The target was glutaredoxin from Actinomycetes.

Target sequence: MKLRVFGSDWCRDCRRTKAQLDELGIAYEYLDVATDPALADEAETIAGRKNIPVVVYPDGSHQVEPSNAEVEAALKANGLL

Starting nanobody, numbered sequentially along the chain: QVQLQESGGGLVQPGGSLRLSCTASESIFDSFAIGWYRQISGKERELVARIIIIDDKTDYSDSVKGRFTITRDNTKNTVYLQMNSLKRGDTAVYYCNAFTFKSSSFSNIWGQGTQVTVSS

Structure prediction before any mutation:
């Protein structure tokens, strides 16, 4: 299962997390919630709130608005770092 | 809470034209995107046309390019969909949608829909 990032490029925190993953060389699927209302609904369902970014890891865990440190820790826990 | 109201639907012959209107209860032109989706009976809702507000770029599905035009009137909080050269395959319920992003929170706002029927 691929790492999934729900976000939008108009969101500063989404851009920061995207840049972190790119710099670390992590493969991920970027799901732009502004382009598809169903993606926005899915992000809200996973997160339990209407905030982005939402990061979903291969082990099924997720984070909402994570710091770079929190993302790095979750990547290590999933064997991606 | 922002509400969207569609109008302008109806029955039209193939080759005809309709103009749909979507009026917001308050200004949404500070929003990220506003546009039109449609649901053809038995199918999933699909994009028709939208405006990305910050750069005024428009996006159209391939099936409507060249026939439909989305425009806006900020003074009336209204977005229009001009539908020309209508085909039977354009028969659907047309929904207005606004995507907003404010204070790190997003919202999808949907209208109730307006029926467009293309039939001879």
């Amino acid at each position: 299962m691929k790492l999934r990032v729900f976000g939008s490029d108009w969101c500063r925190d989404c851009r920061r997390t995207k840049a972190q993953l790119d710099e670390l060389g992590i493969a991920y699927e970027y799901l732009d919630v502004a382009t598809d209302p169903a993606l926005a609904d899915e992000a809200e369902t996973i997160a339990g709130r209407k905030n982005i970014p939402v990061v979903v890891y291969p082990d099924g865990s997720h984070q909402v608005e994570p710091s770079n440190a929190e993302v790095e820790a979750a990547l290590k826990a999933n064997g991606l770092l | 809470q922002v509400q969207l109201q569609e109008s302008g639907g109806g029955l039209v012959q193939p080759g005809g034209s309709l103009r749909l209107s979507c009026t917001a209860s308050e200004s949404i032109f500070d929003s990220f995107a506003i546009g039109w989706y449609r649901q053809i009976s038995g199918k999933e809702r699909e994009l028709v046309a939208r405006i990305i507000i910050i750069d005024d770029k428009t996006d159209y599905s391939d099936s409507v390019k060249g026939r439909f035009t989305i425009t806006r009137d900020n003074t009336k909080n209204t977005v229009y969909l001009q539908m020309n050269s209508l085909k039977r395959g354009d028969t659907a319920v047309y929904y207005c949608n606004a995507f907003t992003f404010k204070s790190s929170s997003f919202s999808n706002i949907w209208g109730q829909g307006t029926q467009v029927t293309v039939s001879s």

All structures and effects here were computed rather than measured, by comparing the predicted interfaces of the designs.

The first mutant carried Arg50→Lys in the nanobody's CDR2, and the modelled interaction got stronger. The arginine had packed against target Thr35, whereas the lysine only grazed it. Lysine keeps the positive charge with a smaller end group, which may have fitted more easily, but the contacts did not explain the gain. Lys50 was kept.

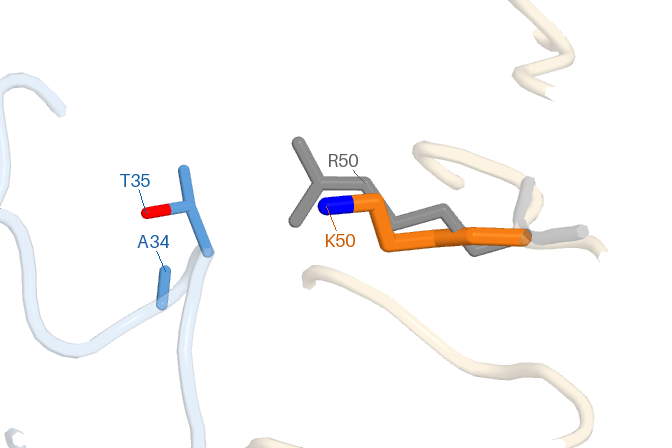
Arg50→Lys beside target Ala34 and Thr35, with the old side chain gray, the new one orange and the target's residues blue. The close-ups each come from a single predicted structure, whose polar contacts are dashed; a bond that most other predictions lack is treated as absent in the text.

Phe106→Tyr, in CDR3, weakened the predicted interaction. The phenylalanine had lain against target Ala40 and Glu44 in a helix and Lys50, Asn51 and Ile52 in a loop, with a backbone-to-backbone hydrogen bond to that lysine. The mutant could not be placed with confidence. Perhaps the added hydroxyl was awkward to bury there without a partner.

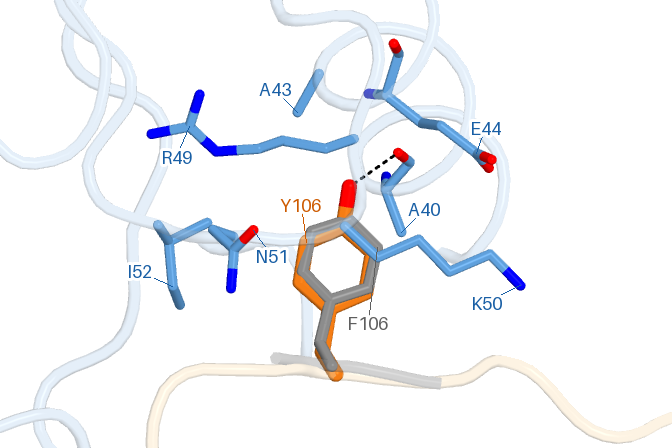
Phe106→Tyr among target Ala40, Glu44, Lys50, Asn51 and Ile52.

With Phe32→Thr, Lys50→Val and Phe99→Gln together, the modelled interaction became much weaker. Phe32 in CDR1 had packed on target Trp10, and Phe99 in CDR3 on target Val33 and Ala34, while the nanobody's Lys50 had hardly reached Thr35. No reliable pose remained. Removing two rings from nonpolar contacts was the likely cost, though the three changes could not be separated.

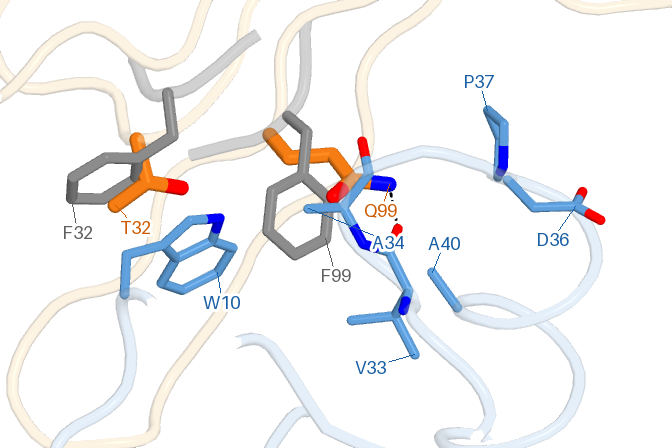
Phe99→Gln and Phe32→Thr near target Trp10, Val33, Ala34 and Pro37.

A CDR3 mutant combining Phe101→Ile, Ser104→Lys and Phe106→Trp also gave a far weaker predicted interaction. Phe101 had rested on target Ile52, Ser104 had made a backbone hydrogen bond to target Asn51, and Phe106 had bridged helix and loop. All three contacts with that loop were altered at once, and with the new pose uncertain, none could be singled out.

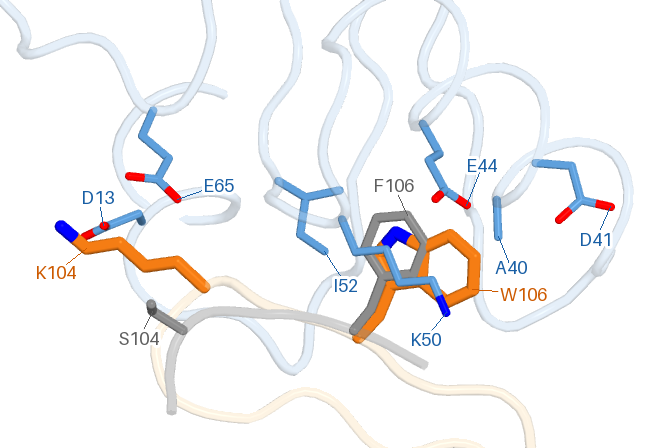
Phe106→Trp and Ser104→Lys with target Asp13, Glu44, Lys50, Ile52 and Glu65.

Phe106→Val on its own weakened the modelled interaction sharply and left no dependable pose. Valine is hydrophobic, but it is short and branches close to the backbone. It probably could not span the space from target Ala40 and Glu44 to Ile52, which suggested that this site needed size as well as nonpolar character.

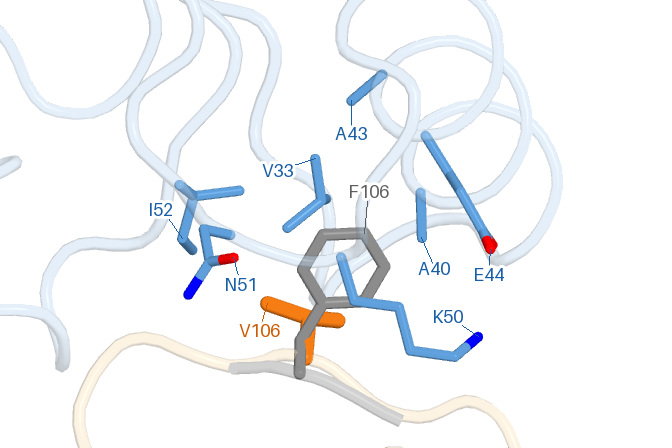
Phe106→Val facing target Ala40, Glu44, Lys50 and Ile52.

The predicted interaction got weaker with Phe99→Met and Phe101→Tyr. The two phenylalanines had covered target Val33 and Ala34, and target Ile52, respectively. Methionine trades a rigid ring for a flexible chain, and tyrosine brings a hydroxyl to a nonpolar contact. Either could have hurt, but the model was too unsure of the pose to say.

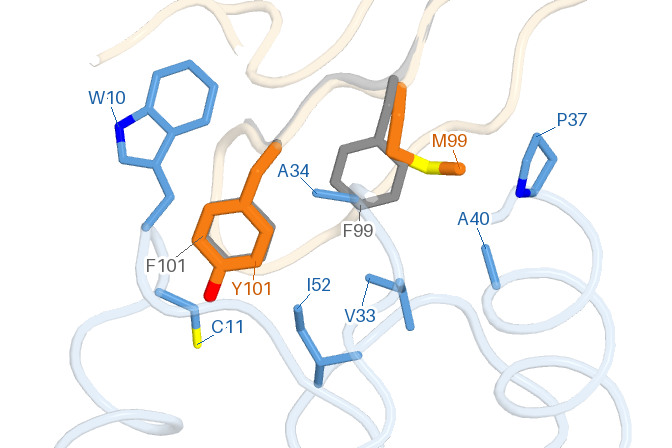
Phe99→Met and Phe101→Tyr near target Trp10, Val33, Ala34 and Ile52.

Pairing Ala33→Val in CDR1 with Phe106→Pro made the modelled interaction much weaker. The alanine had only brushed target Ala34, so position 106 was the more obvious suspect, although no trustworthy pose was available to check. Proline lacks both the aromatic ring and a backbone NH, and could have disturbed the main-chain pairing with target Lys50 as well as the packing.

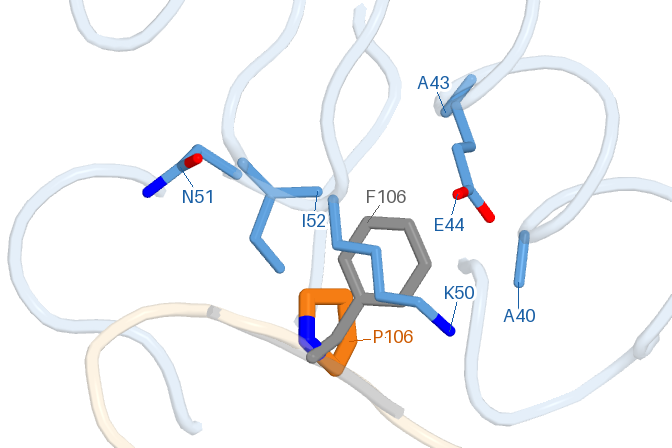
Phe106→Pro beside target Ala40, Glu44, Lys50 and Asn51.

Ser105→Gln with Phe106→Gln produced a large drop in the predicted strength of the interaction. The serine had made only slight contact with target Lys50 and Asn51, while its neighbour had packed extensively. The mutant was not placed convincingly, and a flexible polar amide was presumably a poor substitute for the ring against target Ala40 and Ile52.

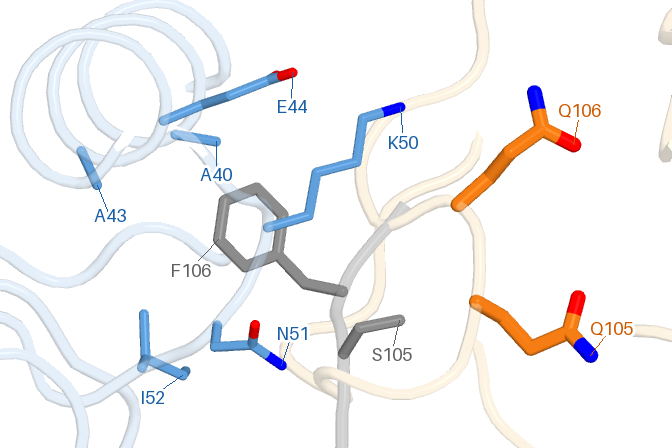
Phe106→Gln and Ser105→Gln near target Glu44, Lys50, Asn51 and Ile52, with the mutant laid onto the earlier design's pose.

Next came Ala33→Ile with Phe106→Asn, and the modelled interaction was again far weaker, its geometry unresolved. Isoleucine added bulk where alanine had just reached target Ala34. Asparagine, being short and polar, would be expected to leave much of the phenylalanine's site empty, though either change may have contributed.

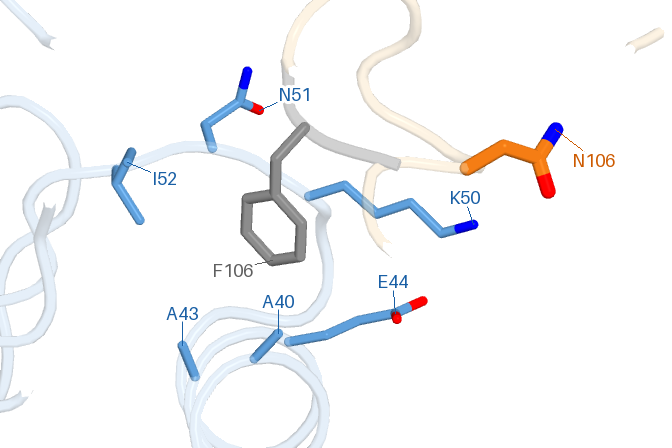
Phe106→Asn near target Ala40, Glu44 and Ile52, with the mutant superimposed on the earlier design's pose.

Phe32→Ile, Phe106→Ser and Asn108→Leu together greatly weakened the predicted interaction. This removed the ring on target Trp10, the ring between helix and loop, and a CDR3 asparagine that had packed on target Pro37 and hydrogen-bonded to its backbone. A leucine side chain cannot make that bond. Without a credible pose, the loss could not be divided among the three.

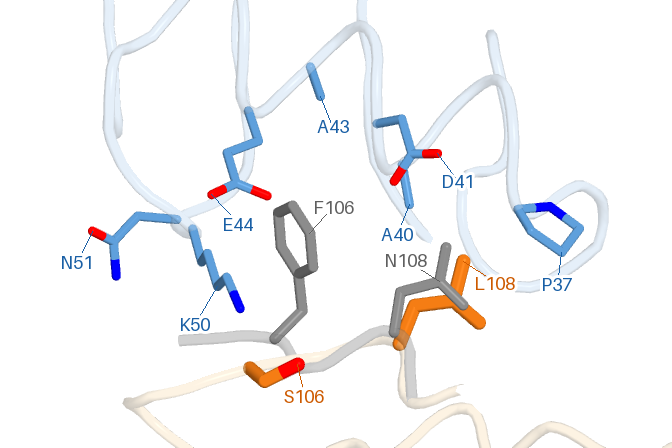
Phe106→Ser and Asn108→Leu near target Pro37, Ala40, Asp41 and Glu44, with the mutant laid onto the earlier design's pose.

For Asn97→Asp with Phe99→Ser, both in CDR3, the modelled interaction was much weaker and the placement unreliable. Asn97 had only skimmed target Pro37, while Phe99 had covered target Val33 and Ala34. Serine would leave that nonpolar patch largely bare, and the aspartate may have added the cost of a charge at the interface.

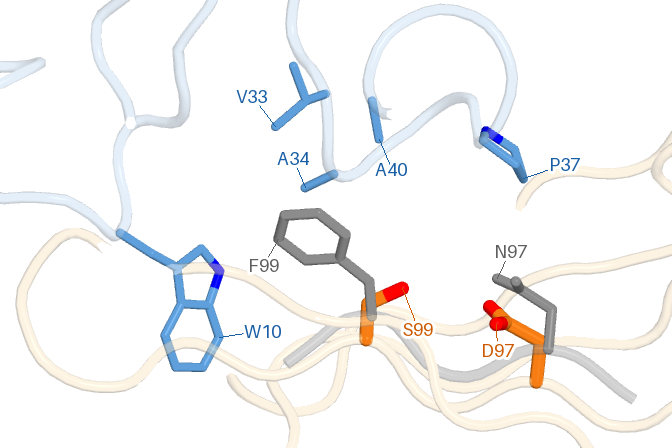
Phe99→Ser and Asn97→Asp near target Val33, Ala34 and Pro37.

Phe32→Tyr and Phe99→Tyr in combination weakened the predicted interaction markedly. The original rings had packed on target Trp10 and on target Val33 and Ala34, and each gained only a hydroxyl, yet no pose could be trusted. At least one hydroxyl was apparently unwelcome in this setting. The best design so far still carried only Arg50→Lys.

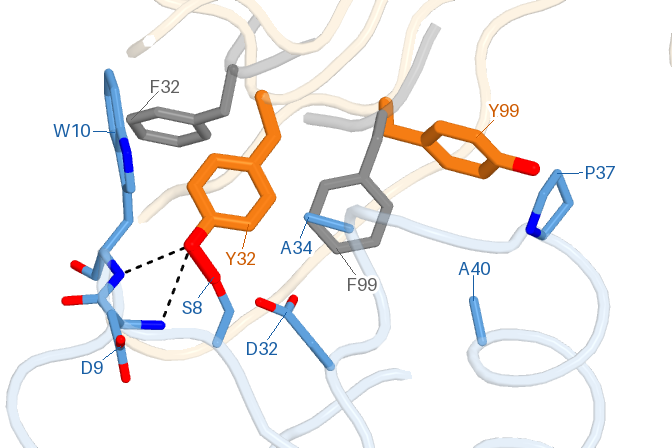
Phe99→Tyr and Phe32→Tyr near target Ser8, Trp10, Ala34 and Pro37.

Ile53→Ser in CDR2 with Ser105→Arg in CDR3 made the modelled interaction stronger. Ile53 had made no consistent contact, and the serine just reached target Trp10. Arg105 packed against target Lys50, which Ser105 had only grazed; as both are positively charged, any benefit there probably came from the long side chain's contact surface. The nanobody's Asn108 also gained a hydrogen bond to target Asp41. Both changes were carried forward, their separate shares unknown.

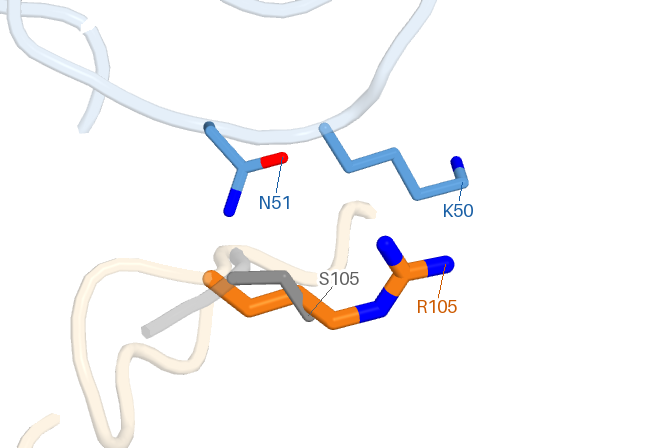
Ser105→Arg beside target Lys50 and Asn51.

On that background, Phe32→Tyr, Ile54→Arg and Phe101→Leu strengthened the predicted interaction. Phe32 had by then been only lightly touching target Trp10, whereas Tyr32 hydrogen-bonded to it and packed on both it and Ala34. Arg54 in CDR2 took over the isoleucine's packing on Trp10, and Leu101 kept the phenylalanine's contacts with target Trp10, Cys11 and Ile52. The nanobody's Ser104 exchanged its backbone hydrogen bond to target Asn51 for one through its side chain.

All three changes were kept. Since Tyr32 was accommodated here, the earlier double-tyrosine loss more likely came from position 99, although the backgrounds differed.

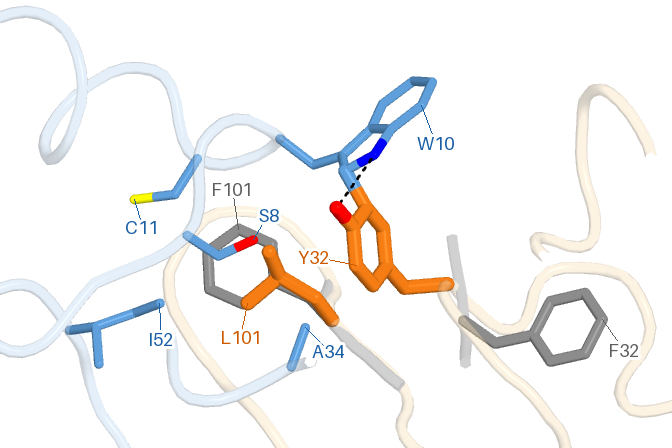
Phe101→Leu and Phe32→Tyr around target Trp10, Cys11, Ala34 and Ile52.

Lys50→Tyr in the nanobody gave a weaker modelled interaction than the best design so far. The tyrosine packed on target Thr35, where the lysine had only brushed Ala34 and Thr35, and framework Tyr37 gained a hydrogen bond to the Thr35 backbone. However, Phe106 lost its packing on target Glu44. A bulkier group at position 50 may have shifted the nanobody at the expense of that contact, so the lysine stayed.

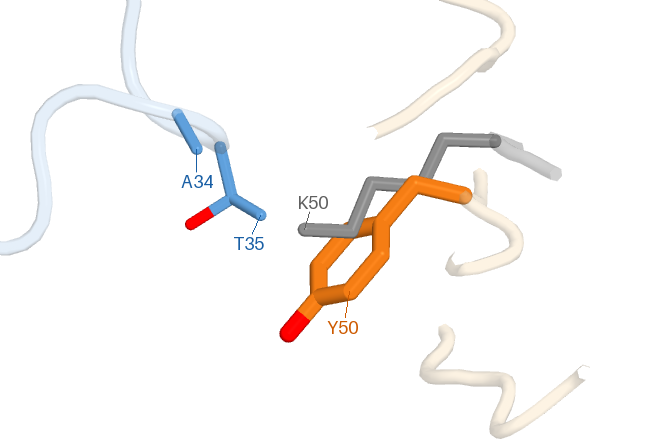
Lys50→Tyr next to target Ala34 and Thr35.

The modelled interaction got stronger with Ala33→Ser, Ser103→Gly and Phe106→Trp. Ser33 gave up the alanine's slight contact with target Ala34, and Gly103, like the serine before it, lay just within reach of target Cys11. Trp106 preserved all of the phenylalanine's packing and its backbone bond to target Lys50, while the nanobody's own Lys50 gained a hydrogen bond to the backbone of target Ala34.

The larger ring may have filled its site better, or the glycine may have eased the loop, but neither was tested alone. Tryptophan was at least tolerated here, so its earlier loss probably reflected Ile101, Lys104 or the different background. All three changes were retained.

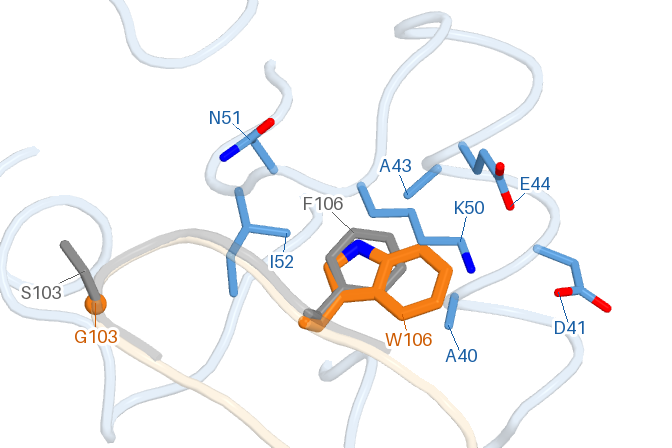
Phe106→Trp and Ser103→Gly with target Ala40, Glu44, Lys50, Asn51 and Ile52.

Asp30→Asn and Ile34→Met, both in CDR1, strengthened the predicted interaction and were kept. Neither position made steady contact with the target before or after, but the nanobody's Ile52 now packed on target Trp10. The effect was presumably indirect, perhaps through the way the loops settled or the removal of a negative charge.

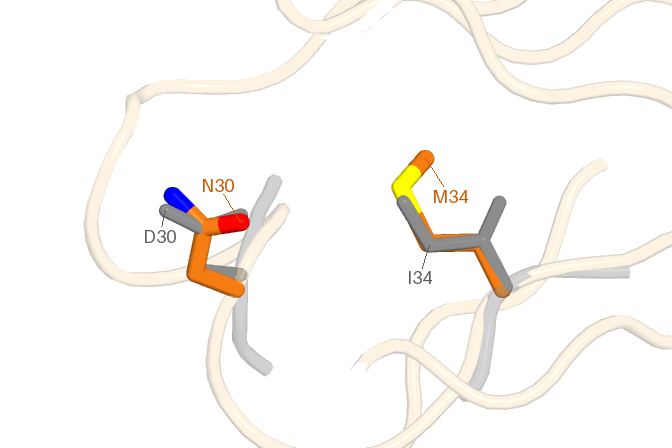
Asp30→Asn and Ile34→Met, with no target residue close enough to be drawn.

That mutant was the best design overall, with a confidently modelled interface and a predicted interaction far stronger than at the start.

Final nanobody: QVQLQESGGGLVQPGGSLRLSCTASESIFNSYSMGWYRQISGKERELVAKIISRDDKTDYSDSVKGRFTITRDNTKNTVYLQMNSLKRGDTAVYYCNAFTLKGSRWSNIWGQGTQVTVSS

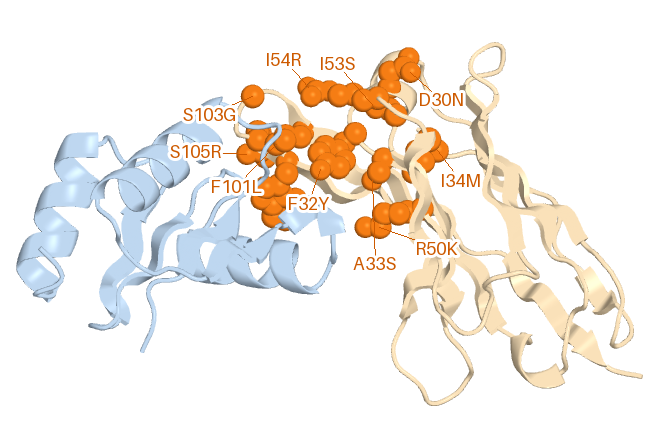
The whole final complex, with the target pale blue, the nanobody pale orange and the side chains that differ from the start as orange spheres.

The predictions favored, above all, a large aromatic side chain at nanobody position 106, either phenylalanine or tryptophan, lying between target Ala40 and Glu44 and the Lys50–Ile52 loop, with its backbone paired to target Lys50. Tyrosine and valine each weakened the modelled interaction there, as did every combination containing proline or a small or polar residue at that position. Beside it, the preferred design had Arg105 against target Lys50, and a small polar Ser104 hydrogen-bonding to target Asn51 and Glu65 and to the Ile52 backbone.

Target Trp10 was best served by a surrounding cluster of nanobody Tyr32, Ile52, Arg54 and Leu101, which supplied packing surface and, in the tyrosine, a possible hydrogen bond. Phe99 covered target Val33 and Ala34, and every mutant that replaced it was predicted to be weaker, though always alongside other changes. Framework Tyr37 and Trp110 rested on target Pro37. At nanobody position 50, the predictions preferred a slender lysine, able to reach the backbone of target Ala34 and Thr35, over the bulkier arginine or tyrosine. Overall, they favored keeping the rings at 99 and 106 large and free of hydroxyls, and seeking gains around them.